# Side-chain chemistry of a minibinder against a Burkholderia YCII-related protein

The site on this YCII-related protein from Burkholderia mixes aromatic and aliphatic side chains with acidic and basic ones. A binder must cover the nonpolar surface without stranding nearby charges away from water. Here a script mutates a 93-residue minibinder, and each trial is compared with the best design so far, the parent sequence. All structures and outcomes are computed predictions, untested by experiment.

Target: MQPVRAARTRDARRHIERPLCYKDWLTGARCAGDIQGPFMYVIDIHYNASLERIDDALERHRAYLQPLFDRGIFIAAGPKVPREGGVILAARIDRDELDAILETDPFVTEGLATYRVTEFRITRAAQGFNVPALP

Starting binder: MEEFIEKEIDELFEKYFGKKGLPKGFDEKAIKNYMRFLFKKAKKRMKDVSDEKLEKERIKRYAEYHLVMLFRDHLSEDAKKALEKLKEELKKQ

Modelled complex:
């Protein structure tokens, strides 16, 4: 893991080295200077099983979602119309960590669904829609 | 390092889920695989540190912090105690 440049807070260097706040780096919070703006993910869930099998696992799936909603990683979720799968909107997480968390979903571990993740950058949002940057 | 990670996964798992049980929607294998991901991510993101003891401490802090934050509501007071302890240890860095 190489997040820290041979960085000191000294400014004798003339390249665009950014000081790392070790506490913020370790906890996942960010120092100032990241200019790419907020990202969101669209998680497209495809059912590979009958709706009866999906319904049998639905309470476990919803329980799995709850801590992710509580942390603000998942923002909204629901079945597609028609009900051929589901959609989850996510933010505030690195893509590799999102992929790792999705592997813990009962729909995935029980072989009921697969999913695709699309990352997009938010450049416009309606009033009242907030996706804060990662901490 | 592999042996350290597997040992710490088992210890953290027992510490946080042994008495309280698993959070709903997560089985033991899933949680341990997620913990393994956290340790490996921390190691990849760690600057090369000549002090092996310090390296291991930082990797454990990273994994424990993120595990506890994800399951904060399930762990309740255990999470609060763990986060307070981690904050104190970070002040020593």

Mutations are always in the binder, and the residues they meet are marked as the target's.

## Trial 1: A30V and R61P

A30, in helix 2, rests against target T104, while R61, in helix 3, grazes target L26. Predicted binding is far weaker with these mutations. No reliable complex emerges, perhaps because proline disrupts the helix or valine crowds a close contact.

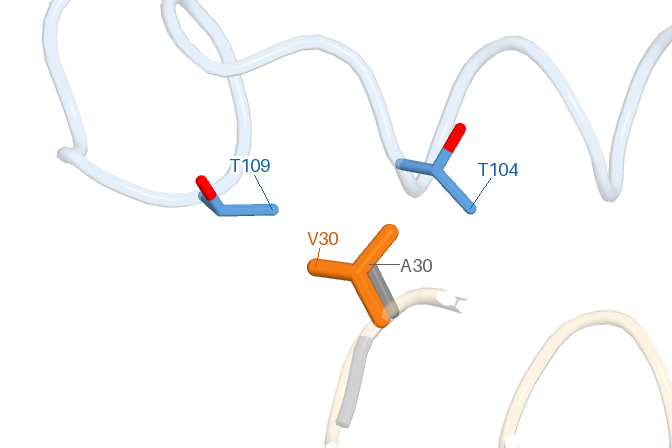
A30V near target T104 and T109, with the old side chain gray, the new one orange and target residues blue. Dashes in these pictures mark polar contacts in a single prediction; the text counts only contacts that most of the models share.

## Trial 2: L38I and Y62P

L38, in helix 2, brushes target E97, and Y62, in helix 3, lies against target L26. The pair is expected to hurt badly. The binder's placement becomes uncertain, and proline, lacking the amide hydrogen a helix needs, is the likelier culprit.

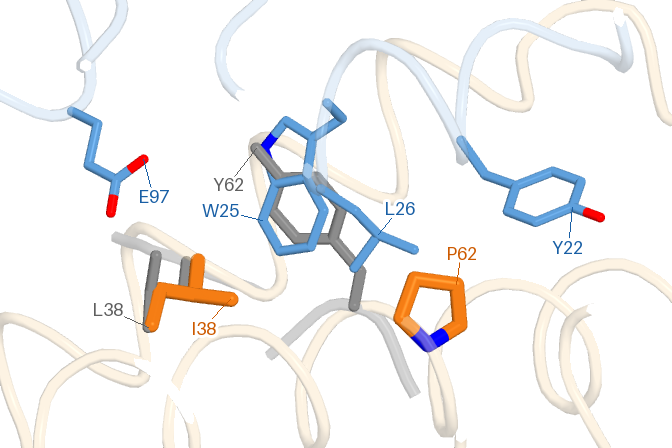
Y62P and L38I with target Y22, W25, L26 and E97.

## Trial 3: F37V and D73Y

F37, in helix 2, covers target D96, E97 and A100, whereas D73, in helix 3, sits near the like charge of target D70. Predicted affinity falls sharply, and no dependable binding mode remains. Valine may be too short to replace the ring, though the tyrosine could also interfere.

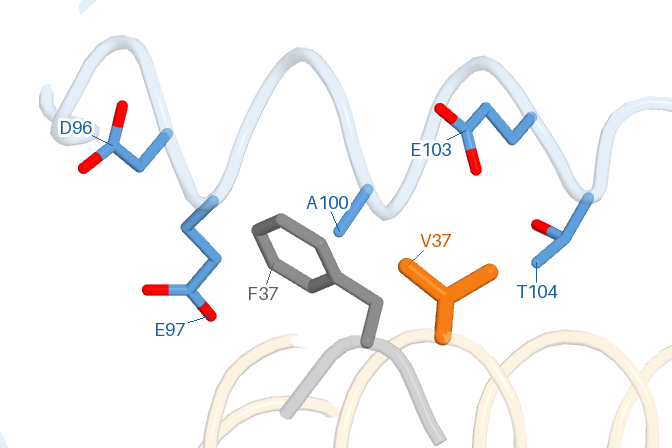
F37V beside target D96, E97 and A100.

## Trial 4: F37H and D73R

The same residues, F37 over target D96, E97 and A100 and D73 near target D70, now become histidine and arginine. The variant ranks worse. H37 keeps the ring's partners, R73 forms a salt bridge with target D70, and binder L86 reaches target L26. These contacts do not explain the loss; histidine may simply be too polar here.

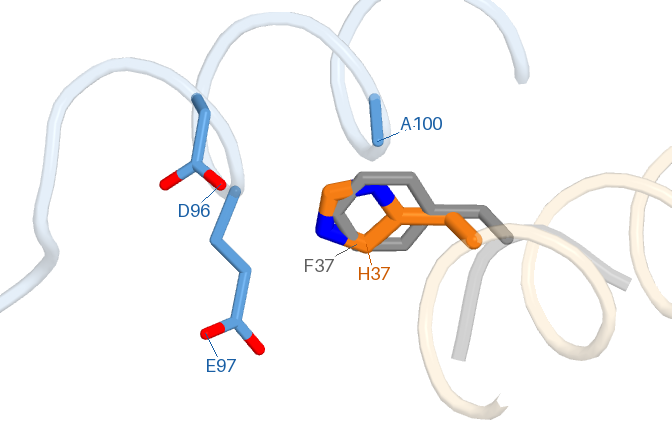
F37H with target D96, E97 and A100.

## Trial 5: M46H

M46, in the loop after helix 2, leans on target W25. Histidine is predicted to diminish binding. It finds no lasting partner and the binder shifts: K24 gains target A63, but Y62, Y65 and H66 lose their hold on target L26 and T27. Flexible, nonpolar methionine probably suits the tryptophan better.

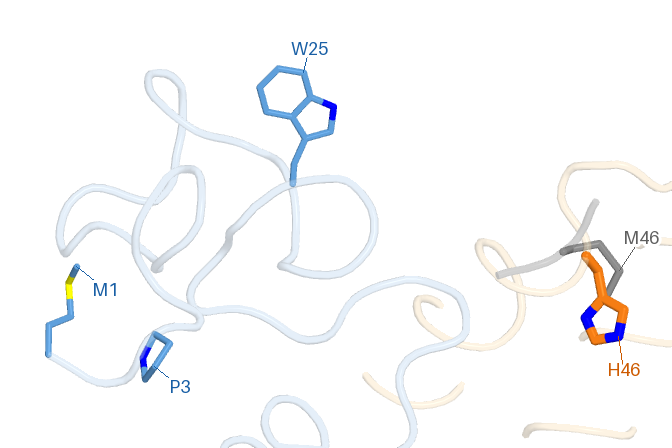
M46H near target M1, P3 and W25.

## Trial 6: F26Y and K85E

Loop residue F26 nestles against target Y64, P67 and T104, while K85, in helix 4, has no regular target partner. Predicted binding is stronger, and this variant becomes the parent sequence. Y26 stays against target Y64 and T104 and adds a hydrogen bond to the Y64 backbone. That bond plausibly explains the gain, since E85 remains out of contact, but neither mutation is tested alone.

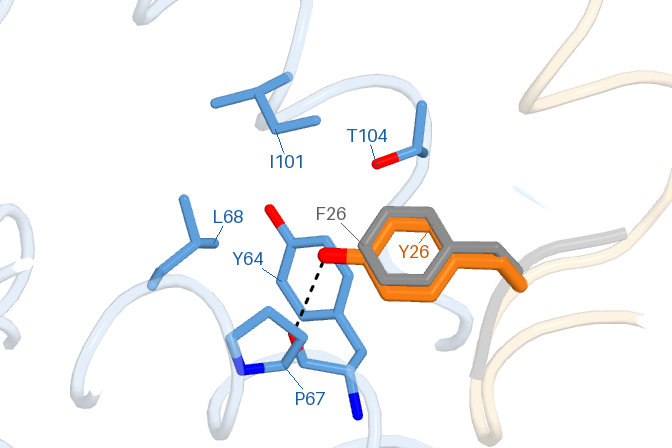
F26Y among target Y64, P67 and T104.

## Trial 7: K41L and F71M

K41, in helix 2, forms salt bridges with target D94, D96 and E97, and F71, in helix 3, contacts target P67. The variant ranks much worse and has no well-defined complex. Leucine cannot offset the acidic patch, and methionine lacks a flat face for the proline; either could be responsible.

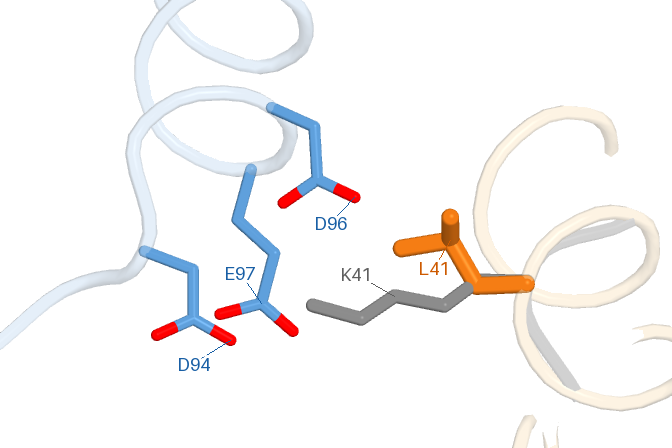
K41L overlaid on the parent's pose, with target D94, D96 and E97.

## Trial 8: R45Y and M69E

In the current parent, R45 at the end of helix 2 only skims target D24 and W25, as M69 in helix 3 does target R71. Predicted affinity rises, and both mutations carry forward. The binder repositions, with Y45 against target L20 and W25, E69 against target R71, and M46 reaching target Y22. A ring on nonpolar surface and an acid beside arginine could both contribute.

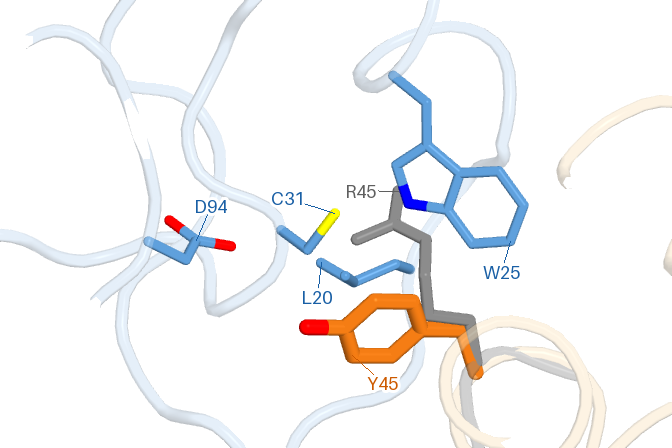
R45Y, with the old binder overlaid on the new pose, near target L20, W25, C31 and D94.

## Trial 9: L70K

L70, in helix 3, sits among target P67, L68 and I101. Lysine is expected to hurt severely. The model cannot place the binder with confidence, probably because this nonpolar patch would bury a charge without a partner.

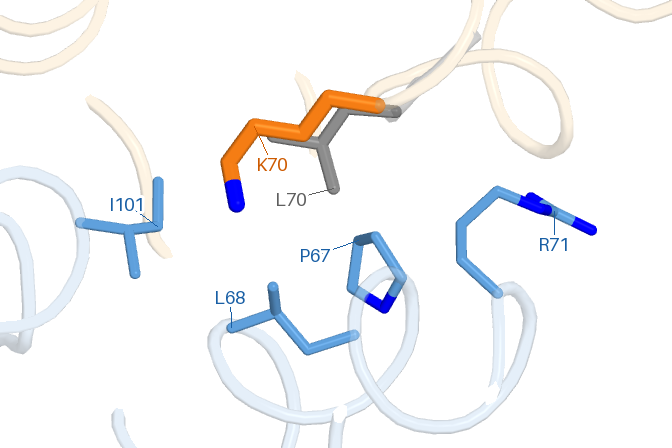
L70K overlaid on the parent's pose, with target P67, L68, R71 and I101.

## Trial 10: L38K and D48V

L38 lies at the fringe of target E97, and loop residue D48 makes no consistent target contact. Predicted binding is much weaker. K38 gains a salt bridge with target E97 and V48 stays unengaged, but the binder moves, separating Y26, Y34 and K41 from target P67, A100 and D96, respectively. The new ion pair apparently cannot repay the lost packing.

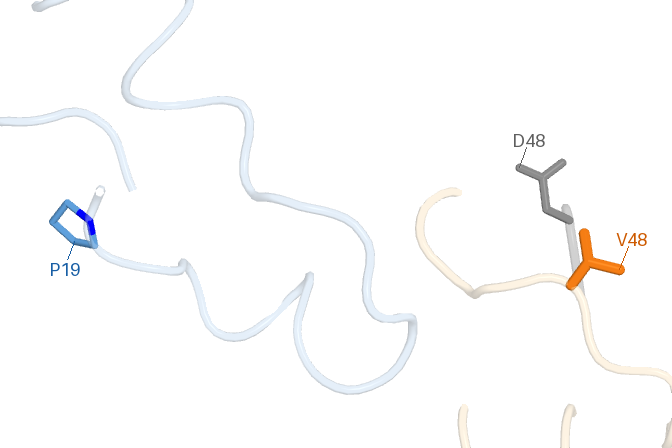
D48V near target P19.

## Trial 11: F71V

F71, which rests on target P67, now changes alone. Predicted affinity drops steeply, leaving no trustworthy docked structure. Aromatic faces stack well on proline, and valine, like methionine earlier, offers no such surface.

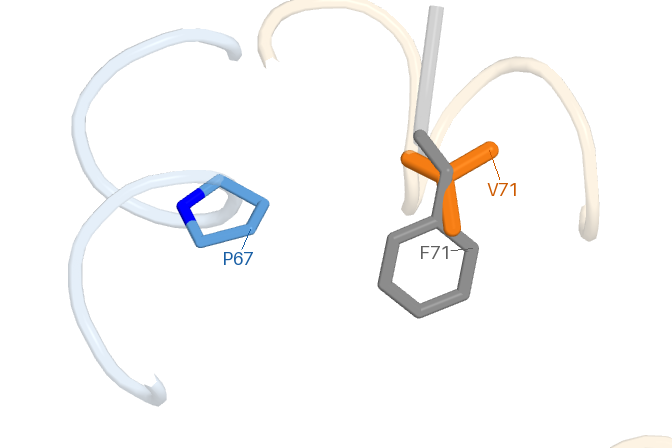
F71V overlaid on the parent's pose, with target P67.

## Trial 12: Y26K and Y45R

Y26 hydrogen-bonds to the target Y64 backbone and contacts target Y64, P67 and T104, while Y45 covers target L20 and W25. Together the mutations are predicted to diminish binding greatly, and the complex is unresolved. Earlier parents accommodate R45, so suspicion falls mainly on the loss of the ring at position 26.

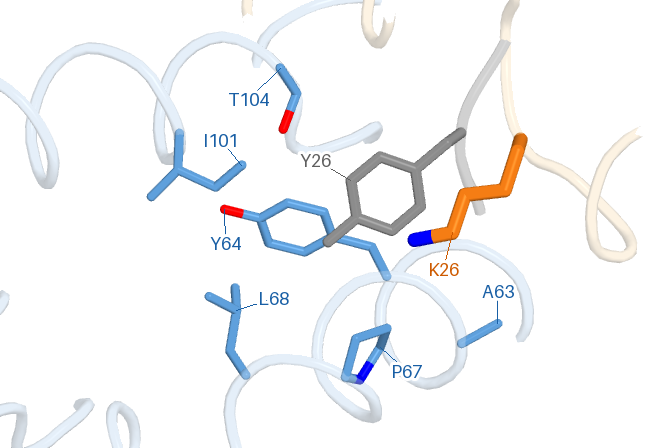
Y26K overlaid on the parent's pose, with target Y64, P67 and T104.

## Trial 13: K24E and F37R

Loop residue K24 lightly touches target A63 and Y64, and F37 spans target D96, E97 and A100. This variant ranks far worse, with no convincing placement. Despite the nearby acids, position 37 may need a nonpolar face more than a positive charge, although K24E confounds that reading.

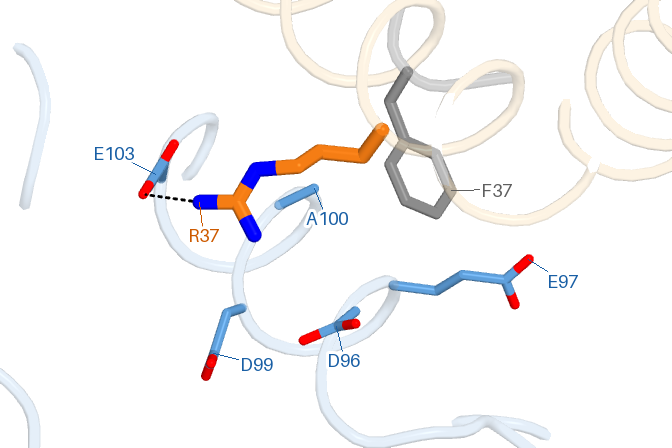
F37R with target D96, E97, D99, A100 and E103.

## Trial 14: Y65I and R72D

In helix 3, Y65 meets target L26, and R72 lies against target R71 despite their like charges. The pair is expected to hurt. Neither new residue holds a target contact, and binder D73 loses its salt bridge with target R71. The shorter side chains probably fall out of reach.

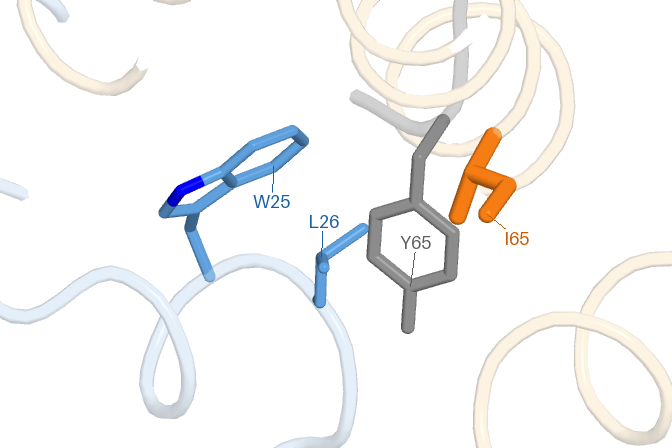
Y65I near target W25 and L26.

## Trial 15: Y34I and K87Q

Y34, in helix 2, hydrogen-bonds to target E97 and contacts target A100 and I101; K87, in helix 4, just reaches target L26. Predicted binding is far weaker, and the binder has no assured position. Losing the tyrosine's ring and hydroxyl is the more plausible cause, though it is not isolated.

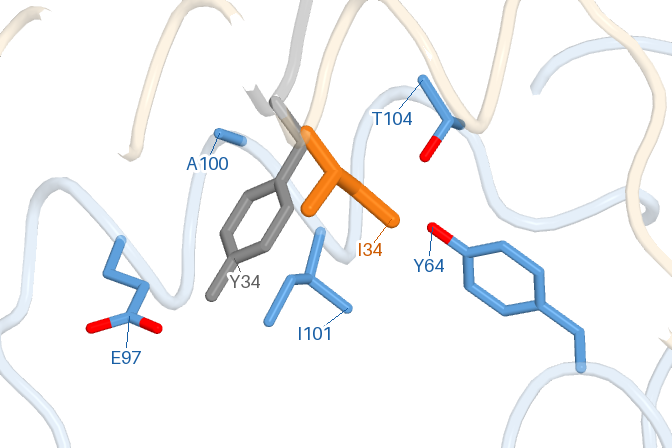
Y34I among target E97, A100 and I101.

## Trial 16: Y62I

Y62 now makes only glancing contact with target W25. Isoleucine is predicted to boost binding and is kept. I62 fits against target W25 and L26, and the binder shifts: Y45 reaches target L26, Y65 meets target G28, and H66 hydrogen-bonds to the target W25 backbone. Y34 loses target A100, M46 loses target Y22, and K41 gives up its salt bridge to target E97. The compact side chain likely lets helix 3 seat more closely.

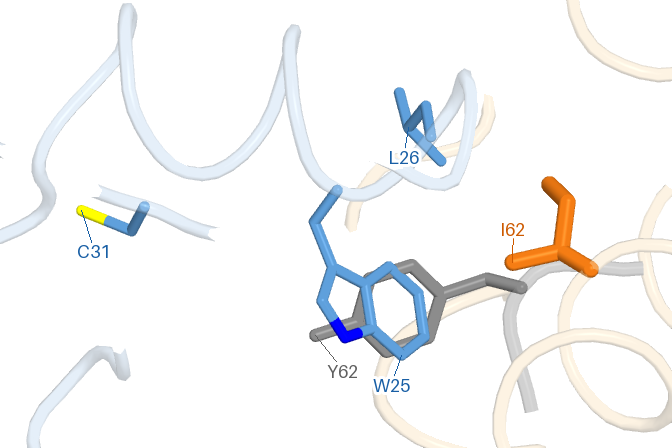
Y62I with target W25, L26 and C31.

## The resulting design

The best design carries F26Y, R45Y, Y62I, M69E and K85E. It ranks far better than the start, with a confidently predicted interface.

Final binder: MEEFIEKEIDELFEKYFGKKGLPKGYDEKAIKNYMRFLFKKAKKYMKDVSDEKLEKERIKRIAEYHLVELFRDHLSEDAKKALEELKEELKKQ

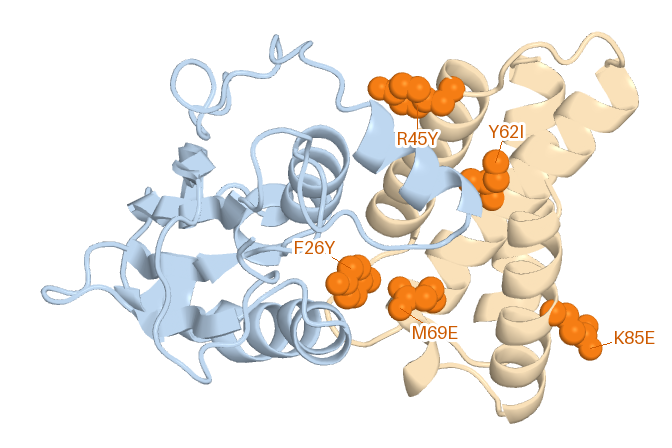
The final complex, with the target pale blue, the binder pale orange and side chains that differ from the start as orange spheres.

## What this target wants

The predictions favor a largely aromatic and aliphatic binding face. Single mutations give the clearest evidence: leucine at binder position 70 for target P67 and L68, phenylalanine at 71 for target P67, compact isoleucine at 62 for target W25 and L26, and methionine over histidine at 46.

Paired mutations suggest tyrosines at 26, 34 and 65, combining packing with hydrogen bonds to target Y64, E97 and G28, respectively. They also support F37 over target A100 and Y45 by target Y22 and L26. Charges appear best placed beside their opposites, with K41 at target D96 and E69 at target R30 and R71.

The predictions disfavor prolines in helix 3, charges on nonpolar patches, and shortening rings that are already well seated. An added salt bridge is not enough by itself, since the variants with R73 and K38 both gain one and still rank worse.